The target is a type II toxin-antitoxin system VapC family toxin from Verrucomicrobiales.

Target sequence: MDYLLDTHTLLRALFEPTKLGKKTRKLIEDTLNSIHVSPISYWEISLKHGLGKLILPKTDPSEIPQACRDQGFTASPASADVLSTFHQLPVNADHRDPFKRLIIWQAIQNGHALVSRDRSMAFYIDHGLKLAK

Starting nanobody, numbered sequentially along the chain: QVQLVESGGGLVQPGGSLRLSCVASGFTGGVREMNWFRQAPGKEREFVAGVNILEGSTYYADSVKGRFTVSRDDAKNTVYLQMNSLKPEDTGVYYCKREGWRPGSTLWGQGTQVTVSS

Every structure and binding effect we discuss is a computed prediction, and nothing has been measured.

## Mutant 1

We begin with Gly30Trp, Leu54Tyr and Trp101Tyr, one mutation in each of the binder's CDR loops. Gly30 hydrogen-bonds through its backbone to target Leu14 and Gln71, and Leu54 rests on target Pro17 and Arg25. Trp101 nestles among target Ala13, Pro17, Leu20, Arg25, Ile28, Glu29, Gln71 and Phe73.

This mutant ranks lower, so the starting nanobody remains our working design. Tyr101 keeps the tryptophan's hydrogen bonds to target Ala13 and Gln71 but no longer reaches Pro17 or Arg25. Trp30 loses the glycine's bonds, and Tyr54 leaves target Pro17. A less completely filled pocket and a displaced CDR1 may both contribute.

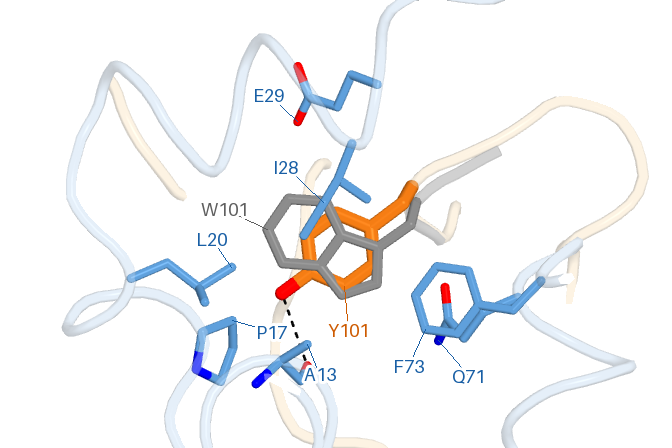
Here is Trp101Tyr among target Ala13, Leu20, Ile28 and Phe73, with the old side chain gray, the new one orange and target residues blue. These views use one predicted model apiece and draw its polar contacts as dashes; a bond that most other predictions lack is treated as absent in the text.

## Mutant 2

Next come Leu54Asp, at the contact with target Pro17 and Arg25, and Arg102Ile in CDR3. Arg102 hydrogen-bonds to the target backbone at Ile28, Asp30 and Asn33, lies against Ile35, Gln71, Gly72 and Phe73, and pairs its own backbone with that of Gln71.

Predicted affinity falls sharply, and the binder cannot be placed reliably. Isoleucine's side chain cannot donate arginine's hydrogen bonds, which is a plausible cause, though aspartate also removes a hydrophobic contact.

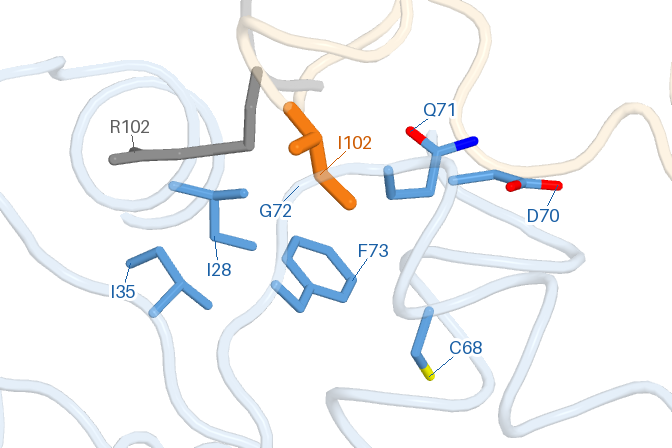
Arg102Ile is overlaid on the working design's pose, near target Ile28, Ile35, Gln71 and Phe73.

## Mutant 3

Now consider Gly29Leu and Gly30Asn in CDR1. Both glycines make backbone hydrogen bonds to target Gln71, and Gly30 also bonds to target Leu14.

The pair is predicted to bind far worse. We have no dependable structure to inspect, but these larger residues may crowd the loop or restrict the backbone shape that those bonds need.

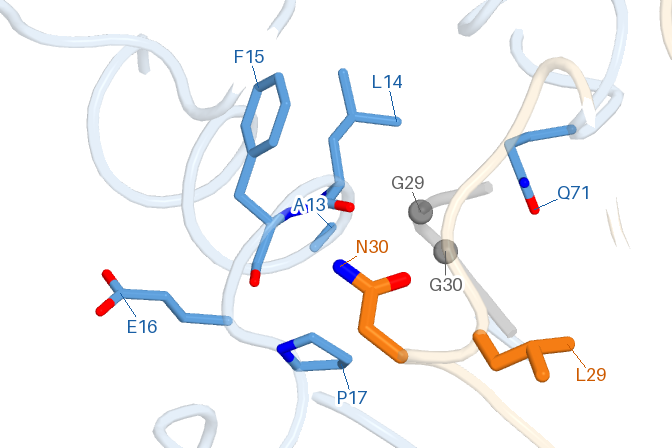
Gly29Leu and Gly30Asn are superimposed on the working design's pose, beside target Leu14, Phe15, Pro17 and Gln71.

## Mutant 4

Here Gly30Asn accompanies Arg102Gly. That changes both the glycine bonded to target Leu14 and Gln71 and the arginine bonded to target Ile28, Asp30 and Asn33.

It ranks far lower, with no trustworthy binding geometry. Deleting the arginine side chain probably costs an anchor, but Gly30Asn also appears in the previous loss, so we cannot separate the two.

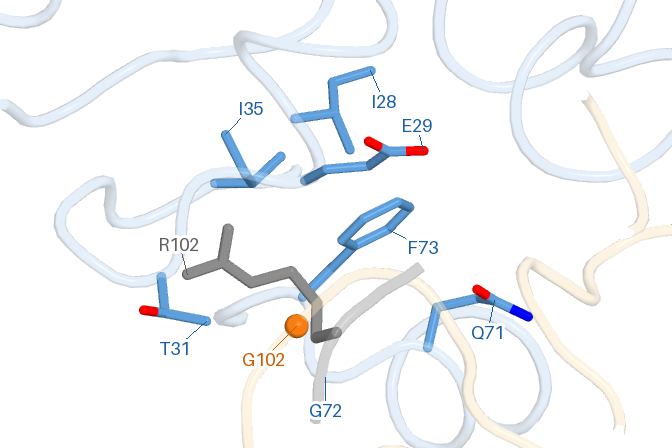
Arg102Gly appears with target Ile28, Thr31, Ile35 and Phe73.

## Mutant 5

What about the aromatic residues? Phe27Ser replaces a CDR1 ring lying on target Leu14, Phe15, Thr59 and Ala67, while Trp101Lys replaces the one in the pocket around target Leu20, Ile28 and Phe73.

Predicted affinity falls a long way, and the binder's position becomes uncertain. Both mutations remove hydrophobic surface, and lysine's charge is probably costly to bury in a largely nonpolar pocket.

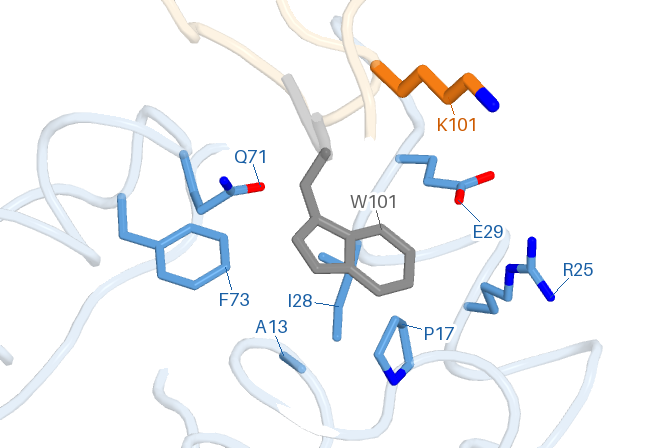
We see Trp101Lys with target Ala13, Pro17, Ile28 and Phe73.

## Mutant 6

This one combines Arg32Asp, Ile53Thr and Arg102Lys. Arg32 in CDR1 forms a salt bridge with target Glu29, Ile53 in CDR2 has no lasting contact, and Arg102 holds the target backbone around Asp30.

The mutant is predicted to bind much worse, and no clear complex emerges. Aspartate may repel target Glu29. Lysine keeps the positive charge, but probably cannot reproduce the spread of hydrogen bonds from arginine's flat guanidinium group.

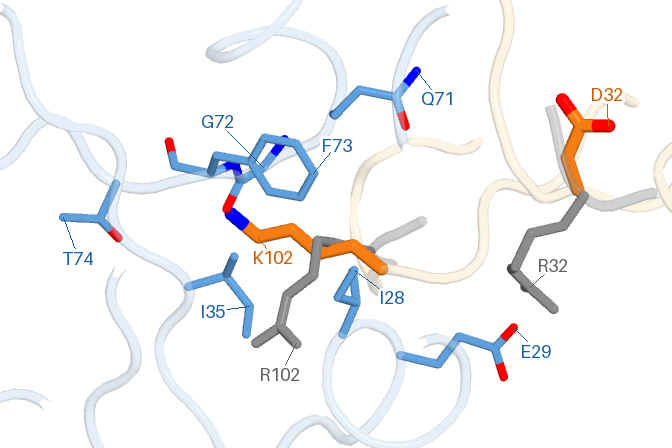
Arg102Lys and Arg32Asp are placed on the working design's pose, with target Ile28, Glu29, Ile35 and Gln71.

## Mutant 7

We turn to Gly29Arg, Gly30Asn and Gly104Tyr. The first two glycines bond to target Gln71, while Gly104 in CDR3 only grazes target Asp70.

The result ranks far lower, and its contacts are too uncertain to read. Replacing three glycines may strain the loops. Every mutant carrying Asn30 so far has fared badly, though always in company with other mutations.

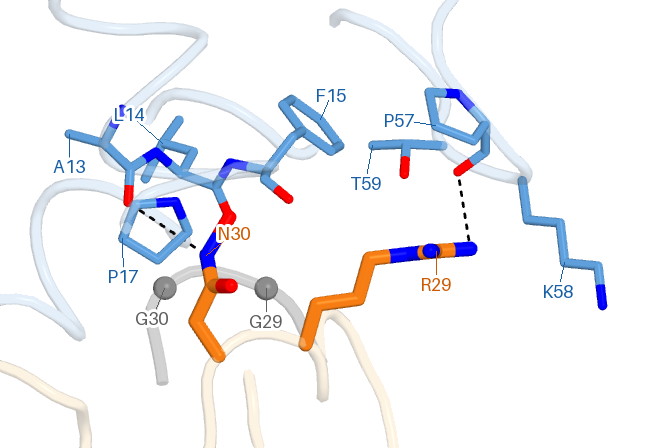
Gly30Asn and Gly29Arg are drawn with target Leu14, Phe15, Pro17 and Thr59.

## Mutant 8

Now take Val31Pro in CDR1, Ser57Thr in CDR2 and Gly104Ser in CDR3. Neither Val31 nor Ser57 touches the target consistently, and Gly104 just brushes target Asp70.

Predicted affinity rises, and this becomes the working design. Pro31 and Thr57 still make no regular contact, and Ser104 only skims target Gly72. The interesting shift is elsewhere: binder Thr28 now lies on target Phe15 and Ala67 and hydrogen-bonds to Glu63, while binder Phe27 leaves target Phe15, Thr59 and Ala67. Proline may be reshaping CDR1, but the three mutations share the credit.

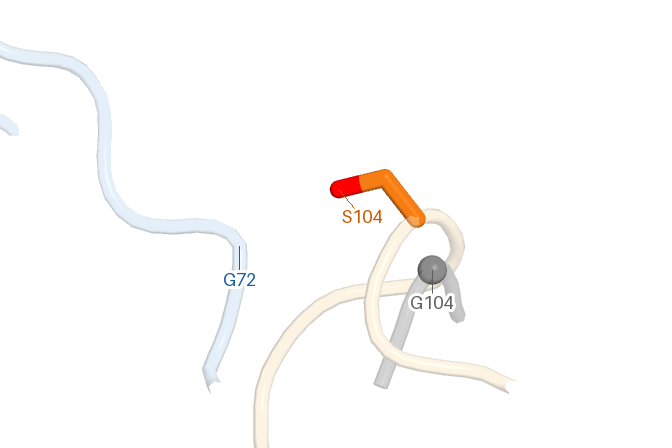
Gly104Ser is shown beside target Gly72.

## Mutant 9

On that new background come Thr28Val, Arg32Lys and Ser105Arg. Thr28 has its hydrogen bond to target Glu63, Arg32 leans on target Glu29, and Ser105 in CDR3 sits against target Gln71.

This combination is predicted to bind worse. Val28 touches target Phe15, Thr59, Glu63 and Ala67, but has no hydroxyl for the hydrogen bond. Lys32 stays on target Glu29, while Arg105 finds no stable partner. The lost bond and reduced packing on target Gln71 may outweigh a new bond from binder Ser104 to the backbone of target Asp70.

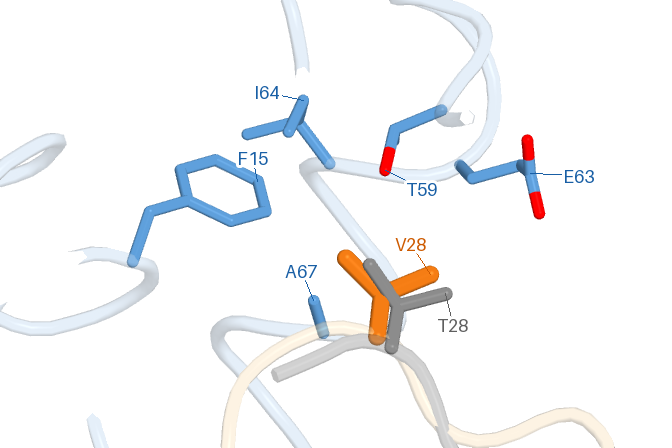
Thr28Val appears among target Phe15, Thr59, Glu63 and Ala67.

## Mutant 10

Next, Trp101Lys is paired with Ser105Gln. The tryptophan occupies the pocket by target Ile28 and Phe73, and both original residues touch target Gln71.

Predicted affinity falls steeply, leaving no convincing bound arrangement. With Lys101 now in two large losses, we can suspect that the pocket needs an aromatic ring, although glutamine may add to the damage.

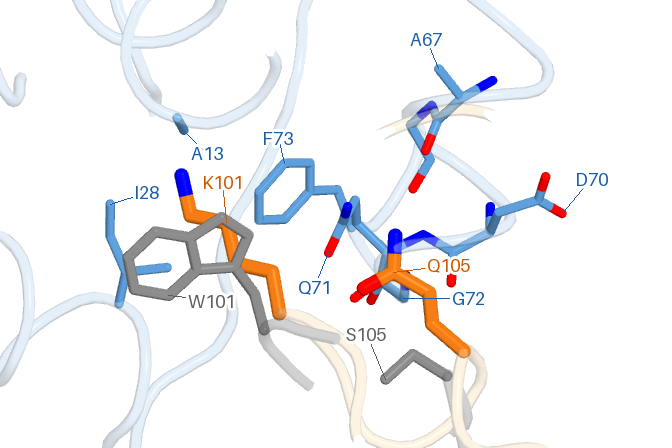
Trp101Lys and Ser105Gln are mapped onto the working design's pose, near target Ile28, Asp70, Gln71 and Phe73.

## Mutant 11

Arg32Val and Glu99Arg rearrange the binder's charges. Arg32 lies against target Glu29, whereas Glu99 in CDR3 has no persistent contact.

The mutant ranks higher, and we carry both mutations forward. Arg99 forms a salt bridge with target Glu29, which Val32 now scarcely reaches. Position 99 may be the better place from which to present a positive charge, and removing its glutamate may also ease repulsion. Neither mutation is tested alone.

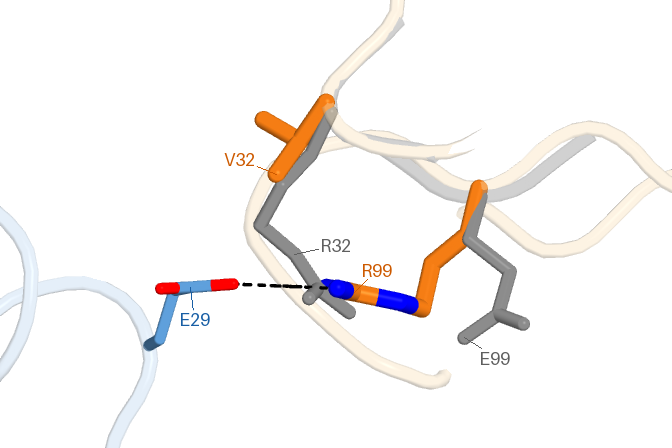
Arg32Val and Glu99Arg are shown with target Glu29.

## Mutant 12

Our next set is Thr28Leu, Leu54Thr and Ser105Thr. Thr28 meets target Phe15, Glu63 and Ala67, Leu54 covers target Pro17 and Arg25, and Ser105 touches target Gln71.

Against the working design, it ranks lower. Leu28 gives up target Phe15 and the hydrogen bond to Glu63, gaining contact with Gln66 and a backbone bond to Asp70. Both new threonines keep their predecessors' partners, but binder Arg102 loses target Phe73. As with valine, a nonpolar residue at 28 may be a poor trade for the hydroxyl.

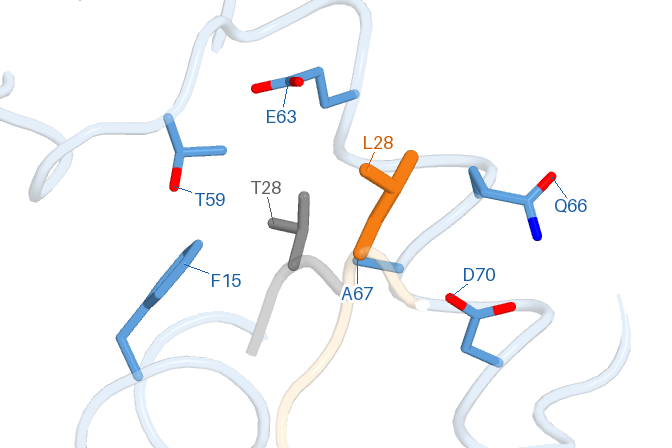
Thr28Leu is drawn with target Phe15, Glu63, Gln66, Ala67 and Asp70.

## Mutant 13

Leu54Tyr and Ser105Lys enlarge two side chains: the leucine on target Pro17 and Arg25, and the serine on target Gln71.

Together they are predicted to bind far worse. Yet Tyr54 adds target Thr18 and a hydrogen bond to Glu29, and Lys105 spreads across target Asp70, Gln71 and Gly72. Binder Arg102 does lose target Phe73, hinting at a disturbed CDR3, but the contacts do not readily explain so large a drop.

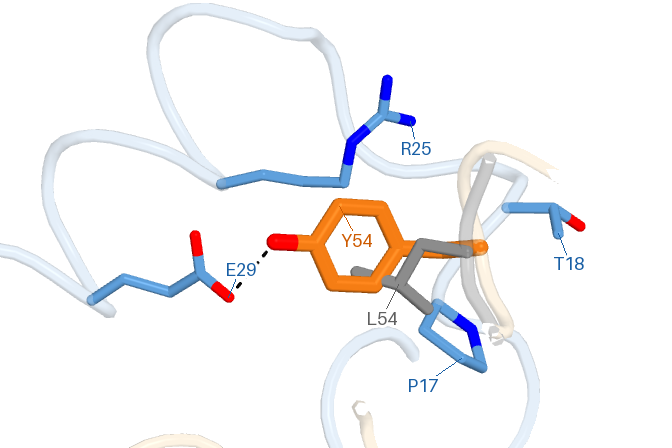
We see Leu54Tyr beside target Pro17, Thr18, Arg25 and Glu29.

## Mutant 14

Back in CDR1, we have Thr28Phe and Gly30Ser. Thr28 bonds to target Glu63 and touches Phe15 and Ala67. In the current working design, Gly30 has only its backbone bond to target Gln71.

Predicted affinity is essentially unchanged, so the working design stays. Ser30 keeps that bond, adds a backbone bond to target Leu14 and touches Pro17, while binder Leu54 gains a backbone bond to target Arg25. Phe28 lies on target Glu63, Gln66 and Ala67, without the hydrogen bond or the Phe15 contact. Gains and losses may be cancelling.

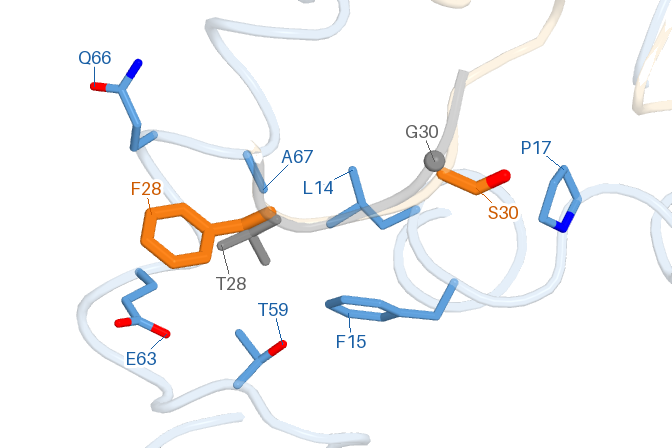
Thr28Phe and Gly30Ser appear with target Leu14, Pro17, Glu63 and Ala67.

## Mutant 15

Now Gly30Ser comes with Thr106Val. Gly30 bonds to target Gln71, and Thr106 in CDR3 makes no sustained contact.

This mutant is predicted to bind better and becomes the working design. Ser30 again bonds through its backbone to target Leu14 and Gln71 and rests on Pro17, and the bond from binder Leu54 to target Arg25 reappears. A small serine plausibly seats the loop more snugly, this time with Thr28 intact. Val106 has no regular target partner, but could help indirectly.

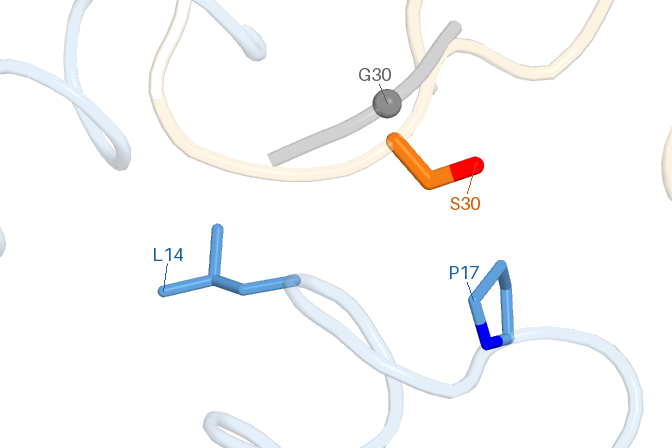
Gly30Ser is shown next to target Leu14 and Pro17.

## Mutant 16

Consider Leu54Gln with Ser105His. Leu54 lies on target Pro17 and Arg25, with a backbone bond to the latter, and Ser105 contacts target Gln71.

We get a large fall in predicted affinity. Gln54 retains only target Pro17, and a salt bridge between binder Glu55 and target Arg25 disappears. His105 touches target Gln71 and Gly72. Losing the hold on target Arg25 is a likely cost, and histidine's bulk may be another.

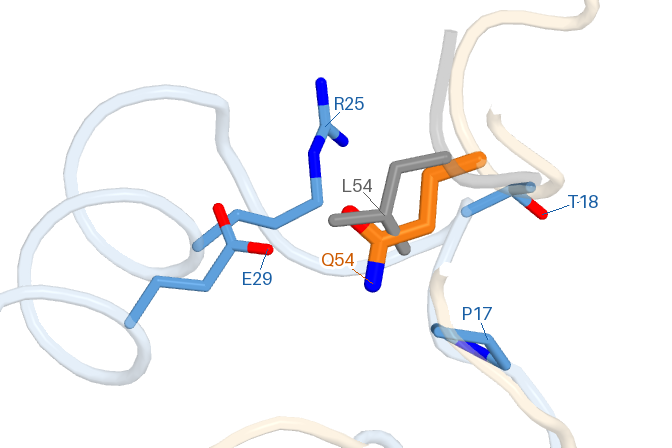
Leu54Gln is drawn with target Pro17, Thr18, Arg25 and Glu29.

## Mutant 17

Here the mutations are Trp101Tyr and Ser105Lys. Trp101 spans the target's pocket from Pro17 and Arg25 to Phe73, and Ser105 sits by target Gln71.

This pair ranks much lower. Tyr101 again keeps the hydrogen bonds but misses target Pro17 and Arg25. Lys105 touches target Gln71 and Gly72, while binder Arg102 loses target Ile35 and Phe73. The smaller ring and longer side chain may together unsettle CDR3.

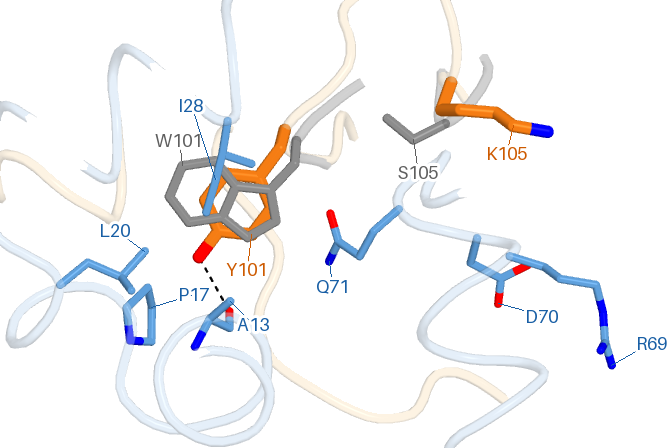
Trp101Tyr and Ser105Lys appear with target Ala13, Pro17, Ile28, Asp70 and Gln71.

## What this target wants

The best design overall is mutant 15, which ranks far higher than the start and has a confidently predicted interface. It carries Gly30Ser, Val31Pro, Arg32Val, Ser57Thr, Glu99Arg, Gly104Ser and Thr106Val.

Its sequence is: QVQLVESGGGLVQPGGSLRLSCVASGFTGSPVEMNWFRQAPGKEREFVAGVNILEGTTYYADSVKGRFTVSRDDAKNTVYLQMNSLKPEDTGVYYCKRRGWRPSSVLWGQGTQVTVSS

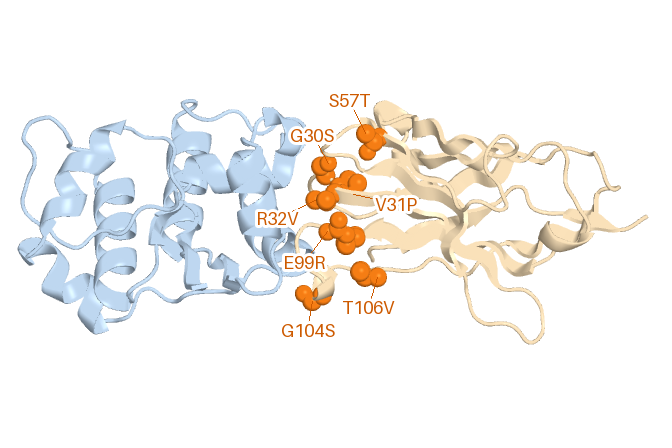
The whole final complex has the target in pale blue and the binder in pale orange, with side chains that differ from the start as orange spheres.

So what should you take away? Mutations always come in groups here, so lessons about single positions are inferences. At the center, the predictions favor binder Trp101, whose large ring fills a mostly hydrophobic pocket, and Arg102, whose guanidinium bonds to the target backbone. They also favor complementary charges, with binder Arg99 facing target Glu29 and binder Glu55 facing target Arg25.

Around that center, they favor threonine's hydroxyl at binder position 28 for target Glu63, a small residue such as serine at 30 against target Leu14 and Pro17, and hydrophobic leucine at 54 over target Pro17 and Arg25. Serine suits position 105, where every larger replacement belongs to a mutant that ranks lower.

The predictions argue against replacing Trp101 or Arg102, even with similar residues, and against adding bulk at binder positions 29, 30 and 105. Extra contacts at the edge seem to be worth little unless those two CDR3 anchors stay seated.